# Shaping an antibody against a histidine kinase

The starting design is an antibody Fv that sits across helices, loops and strands of a Verrucomicrobiota histidine kinase.

Target: MKVSVSQLLAEKKPQIFSIHAQASVMEAVKEMNERRIGSLLIIDDGKLVGIFTERDVLCRVVVLGISAESTTVGEVMSKNIDTFHPDVTIDSAMAHMTETRHRHVPVVEGDEILGLVSIGDITRYLSRNAENEARNLLNYFTGTYHDS

Starting design: VH: DVQLQESGPSLVKPSQTLSLTCSVTGDSLTNDDWSWIRKFPGNRLEYMGFVSIQGITVYNPSLKSRISITRDTSKNQYYLDLNSVTTEDTATYYCANYGLEYWGQGTLVTVSA VL: DIVLTQSPATLSVTPGNSVSLSCRASQSVGDLLHWYQQKSHESPRLLIKYADELESGIPSRFSGSGSGTDFTLSINSVETEDFGMYFCQQPDVRRNTFGGGTKLEIK

A model of the two together, with the target as the first chain:
Amino acid sequence: MKVSVSQLLAEKKPQIFSIHAQASVMEAVKEMNERRIGSLLIIDDGKLVGIFTERDVLCRVVVLGISAESTTVGEVMSKNIDTFHPDVTIDSAMAHMTETRHRHVPVVEGDEILGLVSIGDITRYLSRNAENEARNLLNYFTGTYHDS
Amino acid sequence: DVQLQESGPSLVKPSQTLSLTCSVTGDSLTNDDWSWIRKFPGNRLEYMGFVSIQGITVYNPSLKSRISITRDTSKNQYYLDLNSVTTEDTATYYCANYGLEYWGQGTLVTVSA
Amino acid sequence: DIVLTQSPATLSVTPGNSVSLSCRASQSVGDLLHWYQQKSHESPRLLIKYADELESGIPSRFSGSGSGTDFTLSINSVETEDFGMYFCQQPDVRRNTFGGGTKLEIK
């Protein structure tokens, strides 16, 4: 399948859960808890600068005994972010996301965030494409194509 | 009913900045992402870019050095700024939602000395 | 860039006859191709999404087909309100492009 993740993003409005780097760790934790998510993208002026995860809270805040209220997310966030280039094919993206067990991966090019791809997005496209191909083959064999 | 309306100058001099406003009614800017498209004389359409509620902008690479799309959710408006215009930027400019389901009426902008 | 080539540039038809408009992509777009109508002094109107999904409120005489690189918009029994411009679009987030258009006019 040669359809790229940047083409896939056109099917859906991107849903991005993010917070500013200057937000407190406590604000980020409350956001993650309310939305029932394990991570937030850190976006400054429209640019992806990091990711903040439950693991960061555990390993970089709680274990070290530092204040969640006075520490910013920018001070403790992960800067090594799993991302896709926009030209990555959806087949390659799905394989990568399955192997790494990442359910949501940002699509970025340089400093620009283009959107967020989910396993659900890829699955929905693949299901629609398979149904359309089956319908086209069925119409061909039943003769509706030439007798319209 | 979602309605979009472009406003701004109809005439801009070369080397100046073309600035347009899109006013959205019938829905909140926070419920969608918002695009600018233009149509040149001769009926060629060009997608210019969009801005998301999260501040993400994606621009046509051919315009990236000159374009800025911004928004003001308190006014339910979003904006196009195109810098350093030439006569080749003469076009009808449209605002639209991300999916291009709702379009403004369009506004003709002529770039002429 | 993905170039969309529409043909013919102009198509003259007598009302009541059927027509087909072509859009060809320079590389595969899967089913991610949309069709728009633009009448004189109006804004574009979305007709068909994803090659073959008719938008709500669009008459059933319009239909779309194709995948990959070759796409067709068909109008069965053209009516006088159908005359105008027709554009195809592939909606890649960074490289979103439109075809050059087909003008449908009365013969």

Numbering is sequential along each chain. Binder residues are marked heavy or light; all others are the target's. The light chain covers S6 through E11 and reaches Y125 and R128, while the heavy chain meets K13, P14, I16, I113 and L114.

Every structure here, and every gain, loss or tie, is computed rather than measured. Each round makes swaps in the template, the best design so far.

## Round 1: light D31S and L32I

Light D31 forms a salt bridge with R128, and light L32 rests against Q7, E11 and Y125. Do these swaps leave binding unaffected?

Prediction: Yes, essentially, so the template stays. Isoleucine keeps leucine's partners. Serine gives up the bridge, but light E53 now pairs with R128, which may compensate.

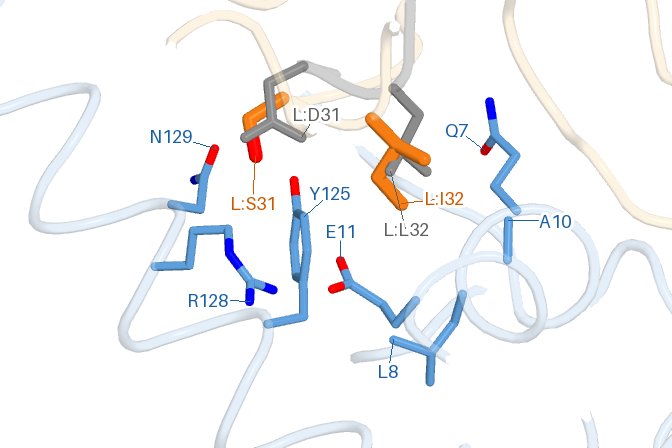
Light D31S and L32I, with old side chains gray, new ones orange, and target residues including E11, Y125 and R128 blue. The close-ups each come from a single predicted structure, whose polar contacts are dashed; some don't hold up in repeat predictions, and the text doesn't count them.

## Round 2: light D31P and L32H

These swaps replace the same bridging aspartate and packing leucine. Do they improve on the template?

Prediction: No, a step backward, with no reliable pose. Proline may constrain the loop, or histidine may suit leucine's niche poorly.

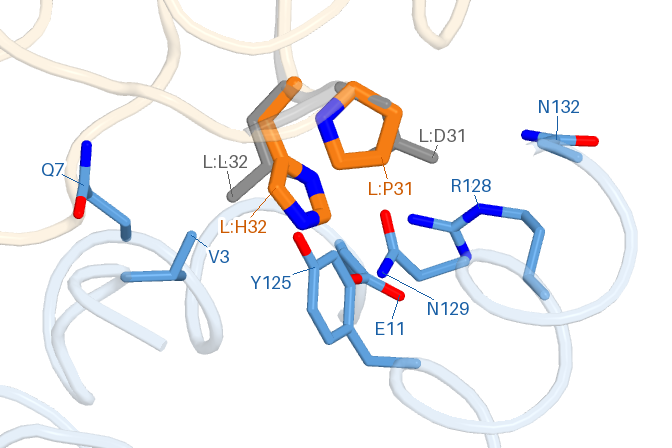
Light D31P and L32H, overlaid on the template's pose near Q7, Y125 and R128.

## Round 3: heavy F50T and Q54Y

Heavy F50 has no lasting target contact, while heavy Q54 lies against I16. Is this pair a step backward?

Prediction: No, more like standing still, and neither swap is kept. Tyrosine meets F17 and hydrogen-bonds to target E31, while threonine finds no partner. Salt bridges lost at light R94 and R95 may offset the gains.

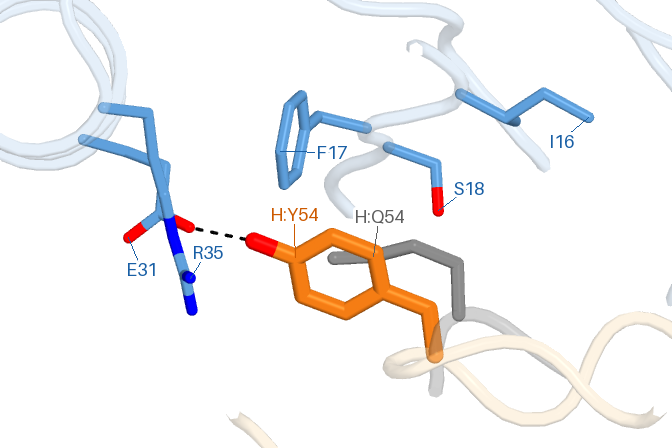
Heavy Q54Y beside target I16, F17 and E31.

## Round 4: light R94Y

Light R94 bridges to E109 and E112 and leans on L114. Does binding go up, down or stay flat?

Prediction: Down, and the pose is uncertain. Tyrosine cannot form salt bridges, so this acidic patch probably prefers a positive charge.

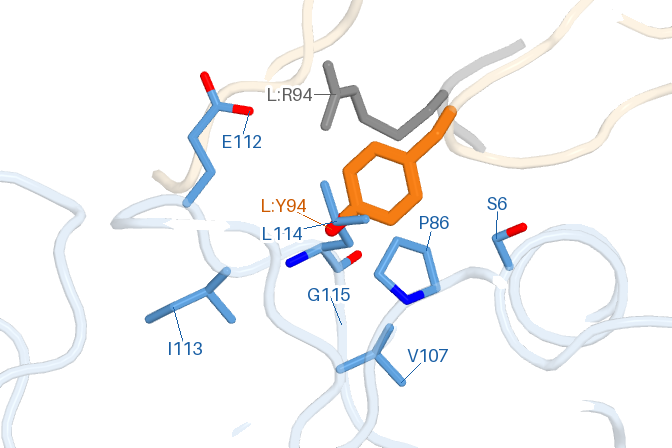
Light R94Y, overlaid on the template's pose near P86, E112 and L114.

## Round 5: light G30Y and D92L

Light G30 grazes V3 and Y125; light D92 hydrogen-bonds to S6 and touches Q7. Is binding indifferent to these swaps?

Prediction: No, it drops, with no dependable pose. Leucine's side chain cannot hydrogen-bond, and tyrosine may crowd the loop. Either could be responsible.

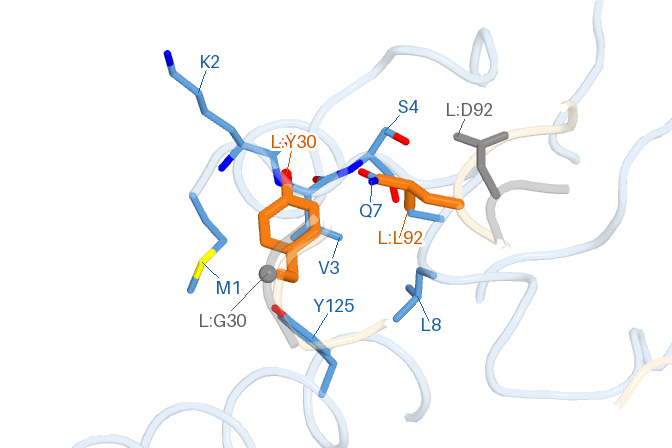
Light G30Y and D92L, overlaid on the template's pose near V3, Q7 and Y125.

## Round 6: heavy N31E

Heavy N31 hydrogen-bonds to K13 through its backbone. Is glutamate an improvement?

Prediction: Yes, and this becomes the template. Glutamate only brushes Q15, while light R94 trades E112 and L114 for P86 and a salt bridge with D87. These contacts do not clearly explain the gain.

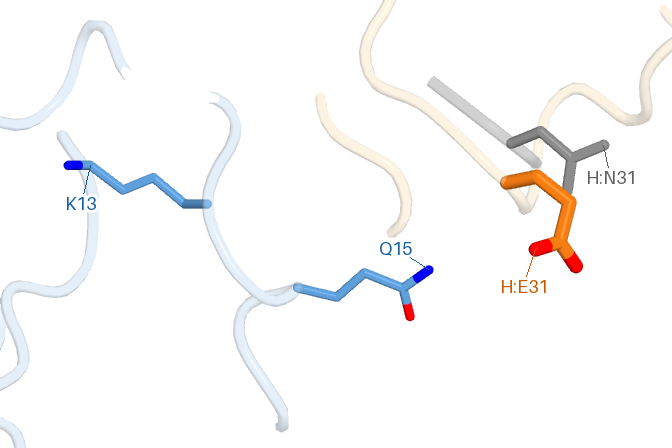
Heavy N31E beside K13 and Q15.

## Round 7: light E53Y and V93R

Light E53 skims R128. Light V93 nestles against S6 and L9, sharing a backbone hydrogen bond with S6. Do the swaps set the binder back?

Prediction: Yes, binding worsens sharply, and no trustworthy pose emerges. A long, charged arginine may not fit beside nonpolar L9, though the tyrosine could also contribute.

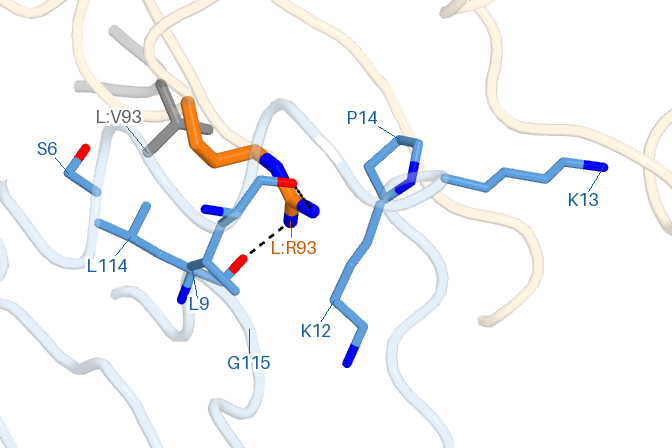
Light V93R with S6, L9 and L114.

## Round 8: heavy E31N and light D92N

Heavy E31 brushes Q15, and light D92 holds S6 and Q7. Up, down or flat?

Prediction: Far down, without a settled pose. The heavy swap merely restores the starting residue, so suspicion falls on light D92N, though it is not tested alone. Charged aspartate may accept the hydrogen bond from S6 better than asparagine does.

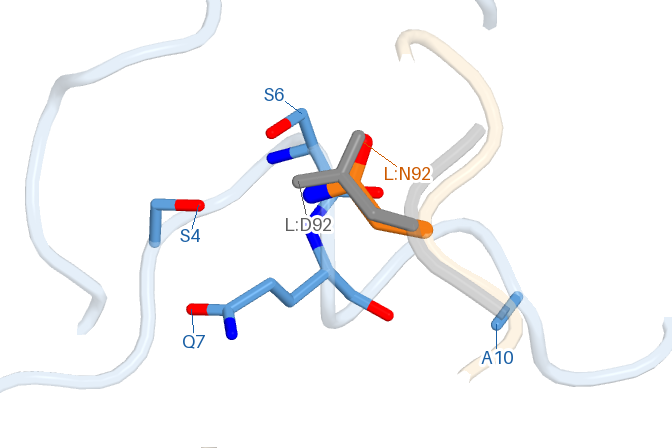
Light D92N, overlaid on the template's pose near S4, S6 and Q7.

## Round 9: heavy F50M and light S28Y

Heavy F50 lacks a steady partner; the backbone of light S28 hydrogen-bonds to Q7. Does binding stay the same?

Prediction: No, it falls steeply, and the pose is unresolved. Tyrosine might crowd the start of the target chain, or phenylalanine might be supporting the binder's own loops.

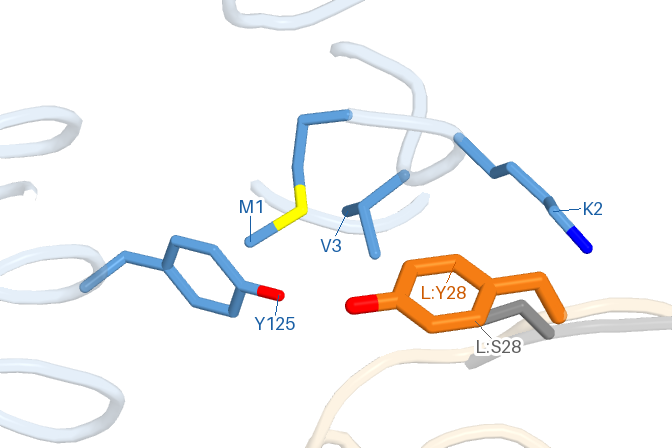
Light S28Y, overlaid on the template's pose near M1, K2 and V3.

## Round 10: heavy T57R and light Y50H

Heavy T57 makes no consistent contact, while light Y50 lies against E11 and R128. Does this variant beat the template?

Prediction: Yes, and both swaps carry forward. Histidine keeps both partners and hydrogen-bonds to E11; arginine has no steady partner in this model. A smaller polar ring may suit these charged neighbors, but the pose also shifts, bringing heavy F50 and Y98 onto P14, so neither swap earns sole credit.

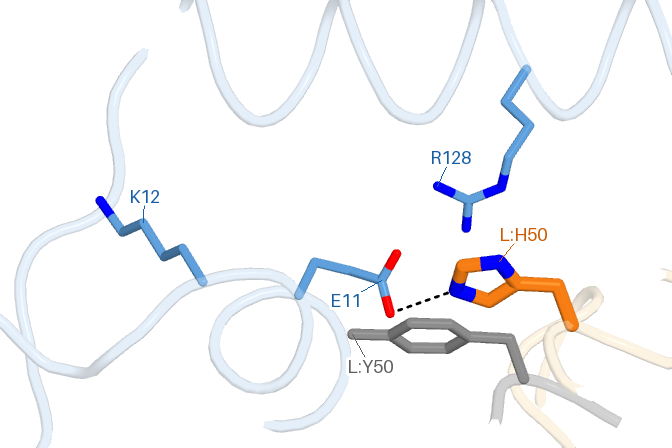
Light Y50H beside E11, K12 and R128.

## Round 11: heavy G99L, light S28N and light D52N

Heavy G99 has no stable contact, light S28 now rests on K2, and light D52 grazes R135. Is this a step backward?

Prediction: No, a step forward, and all three join the template. Light N28 hydrogen-bonds to the backbone of M1, light N52 hydrogen-bonds to N132, and heavy L99 brushes A10 through K12. The new hydrogen bonds plausibly help, though the contributions cannot be separated.

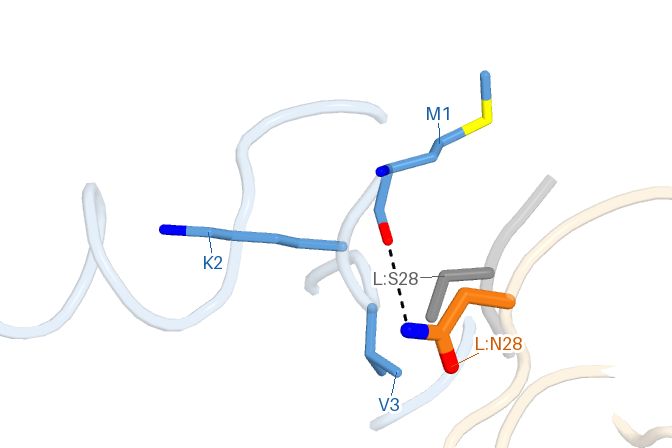
Light S28N beside M1, K2 and V3.

## Round 12: heavy E31N and D33N

Both old residues meet K13, heavy E31 through a backbone hydrogen bond and heavy D33 by packing. Does binding rise, fall or hold?

Prediction: It rises, giving a new template. Heavy N31 keeps the backbone bond, heavy N33 settles on P14, and heavy D32 meets K13. Heavy Q54 gains I43 and a backbone hydrogen bond with G46. Since glutamate wins on its own in round 6, this gain may reflect heavy D33N or the changed surroundings.

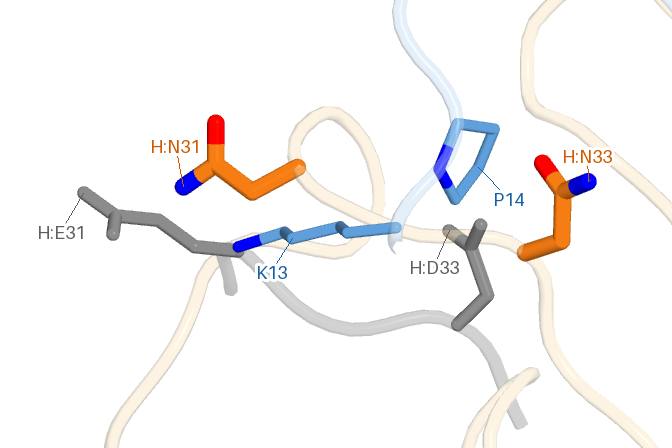
Heavy E31N and D33N beside K13 and P14.

## Round 13: heavy F50D and light V29P

Heavy F50 only just reaches L114, and light V29 skims V3 and Q7. Is binding unaffected?

Prediction: No, it drops. Proline keeps those faint contacts, aspartate finds no partner, and heavy Q54 loses I43 and G46. Either swap may disturb how the loops are supported.

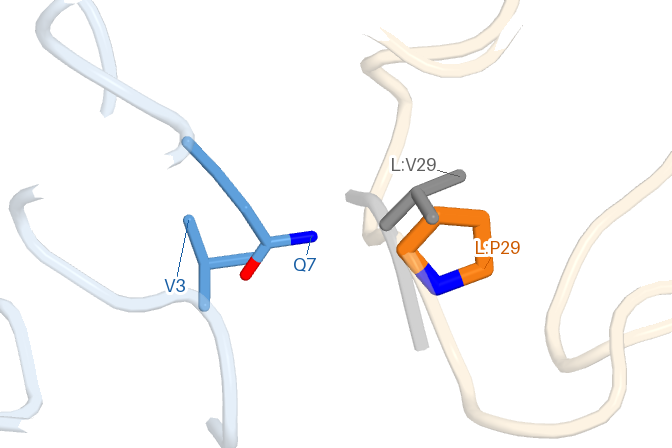
Light V29P beside V3 and Q7.

## Round 14: heavy G55R and light L32K

Heavy G55 grazes D45 and G46; light L32 sits among Q7, L8, E11 and Y125. Is this an improvement?

Prediction: No, a large step backward. Lysine gains a salt bridge with E11 but loses Q7 and L8. The new arginine holds nothing, while heavy Q54 lets go of I43 and G46, and heavy R57 loses a bridge it has formed with D45. Bulk in place of glycine may distort this turn, and lysine's poorer packing may add to the cost.

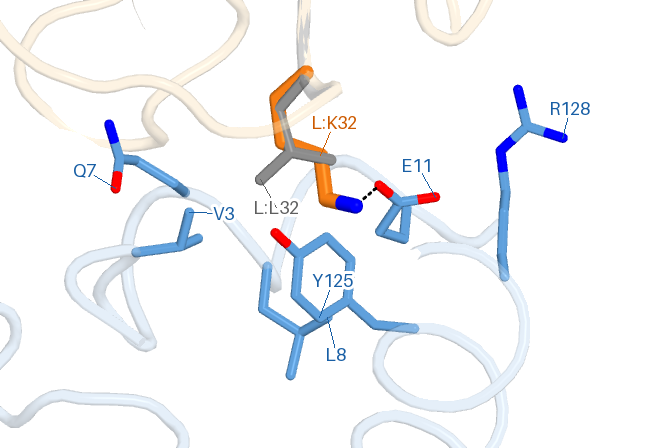
Light L32K among Q7, L8, E11 and Y125.

## Round 15: heavy V58Y

Heavy V58 presses against L114. Does tyrosine set the binder back?

Prediction: Yes, binding worsens greatly. Tyrosine still meets L114, but heavy Q54 loses I43, heavy L99 loses K13, and light I2 loses Q7. The larger ring probably nudges the wider interface out of place.

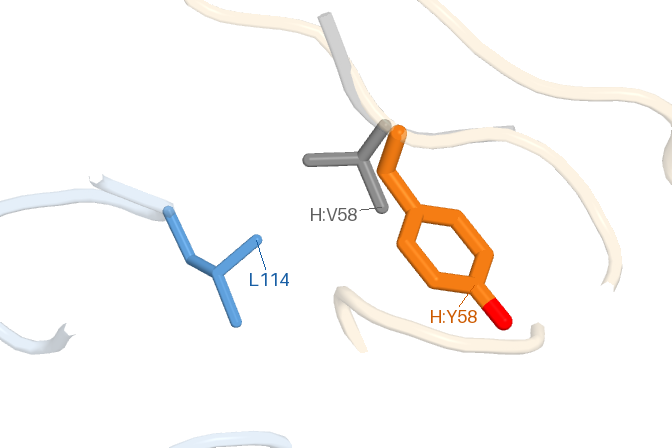
Heavy V58Y beside L114.

## Round 16: heavy L99D and light D31Y

Heavy L99 now lies along E11, K12 and K13. Light D31 touches Y125 and bridges to R128. Binding after the swaps: up, down or flat?

Prediction: Down. The pose shifts, and tyrosine spreads over Y125, R128, N129 and N132 without the bridge, while heavy D99 only skims K13. The added packing apparently cannot repay those losses.

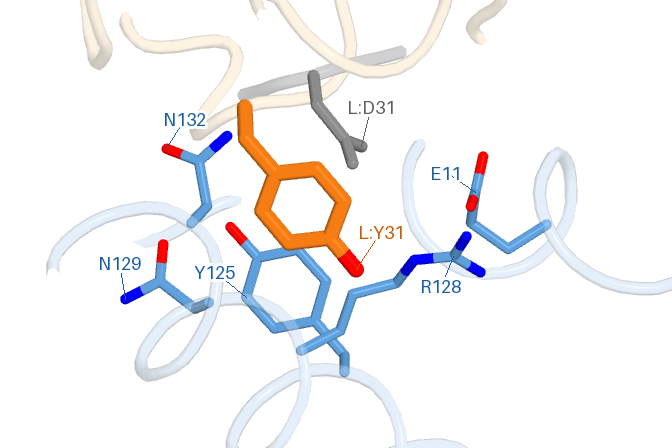
Light D31Y beside Y125, R128, N129 and N132.

## Round 17: light D31E and V93A

Light D31 pairs with R128, and light V93 fits against S6, L9 and L114. Do these swaps leave binding as it is?

Prediction: No, it drops sharply. Glutamate hydrogen-bonds to Y125 but misses R128. Alanine keeps the backbone bond with S6 yet packs only against L9, and the heavy chain loses contacts with I43, D45 and G46. Side-chain size seems to matter at one or both positions.

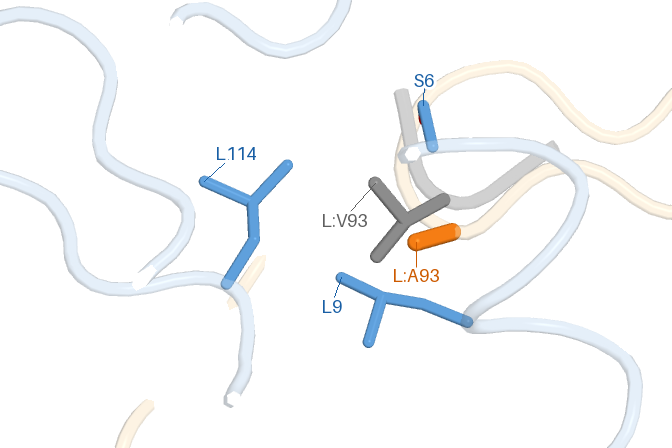
Light V93A beside S6, L9 and L114.

## The resulting design

The best design comes from round 12 and is predicted to bind far better than the start, with a confidently modelled interface. It carries heavy D33N, T57R and G99L, and light S28N, Y50H and D52N.

Final design: VH: DVQLQESGPSLVKPSQTLSLTCSVTGDSLTNDNWSWIRKFPGNRLEYMGFVSIQGIRVYNPSLKSRISITRDTSKNQYYLDLNSVTTEDTATYYCANYLLEYWGQGTLVTVSA VL: DIVLTQSPATLSVTPGNSVSLSCRASQNVGDLLHWYQQKSHESPRLLIKHANELESGIPSRFSGSGSGTDFTLSINSVETEDFGMYFCQQPDVRRNTFGGGTKLEIK

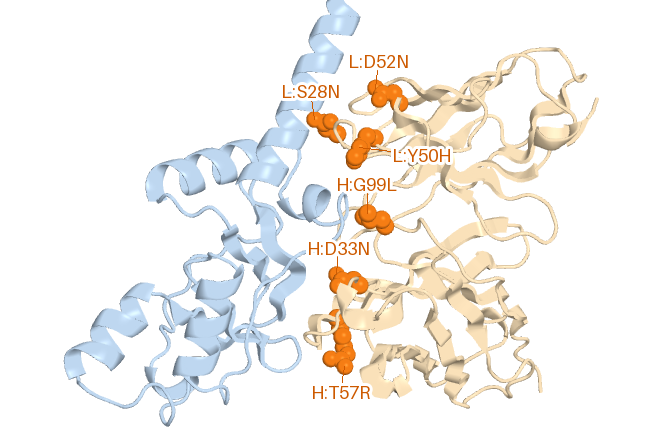
The final complex, with the target pale blue, the binder pale orange, and side chains that differ from the start as orange spheres.

## What this target wants

On the light chain, the predictions favor aspartate at 92 for S6, valine at 93 for L9 and L114, and arginine at 94 for acidic D87 and E109. They favor leucine or isoleucine at 32, an acidic partner for R128, and hydrogen-bonding side chains such as light N28 and H50.

On the heavy chain, they favor compact valine at 58 against L114, leucine at 99 along E11 through K13, and heavy N33 and Y98 on P14. The turn from heavy Q54 to R57, with its glycine intact, holds I43, D45 and G46.

Single swaps argue most directly against tyrosine at heavy 58 or light 94. Combined swaps also caution against proline in the first light loop, bulk at heavy 55, and trading snug packing for charge.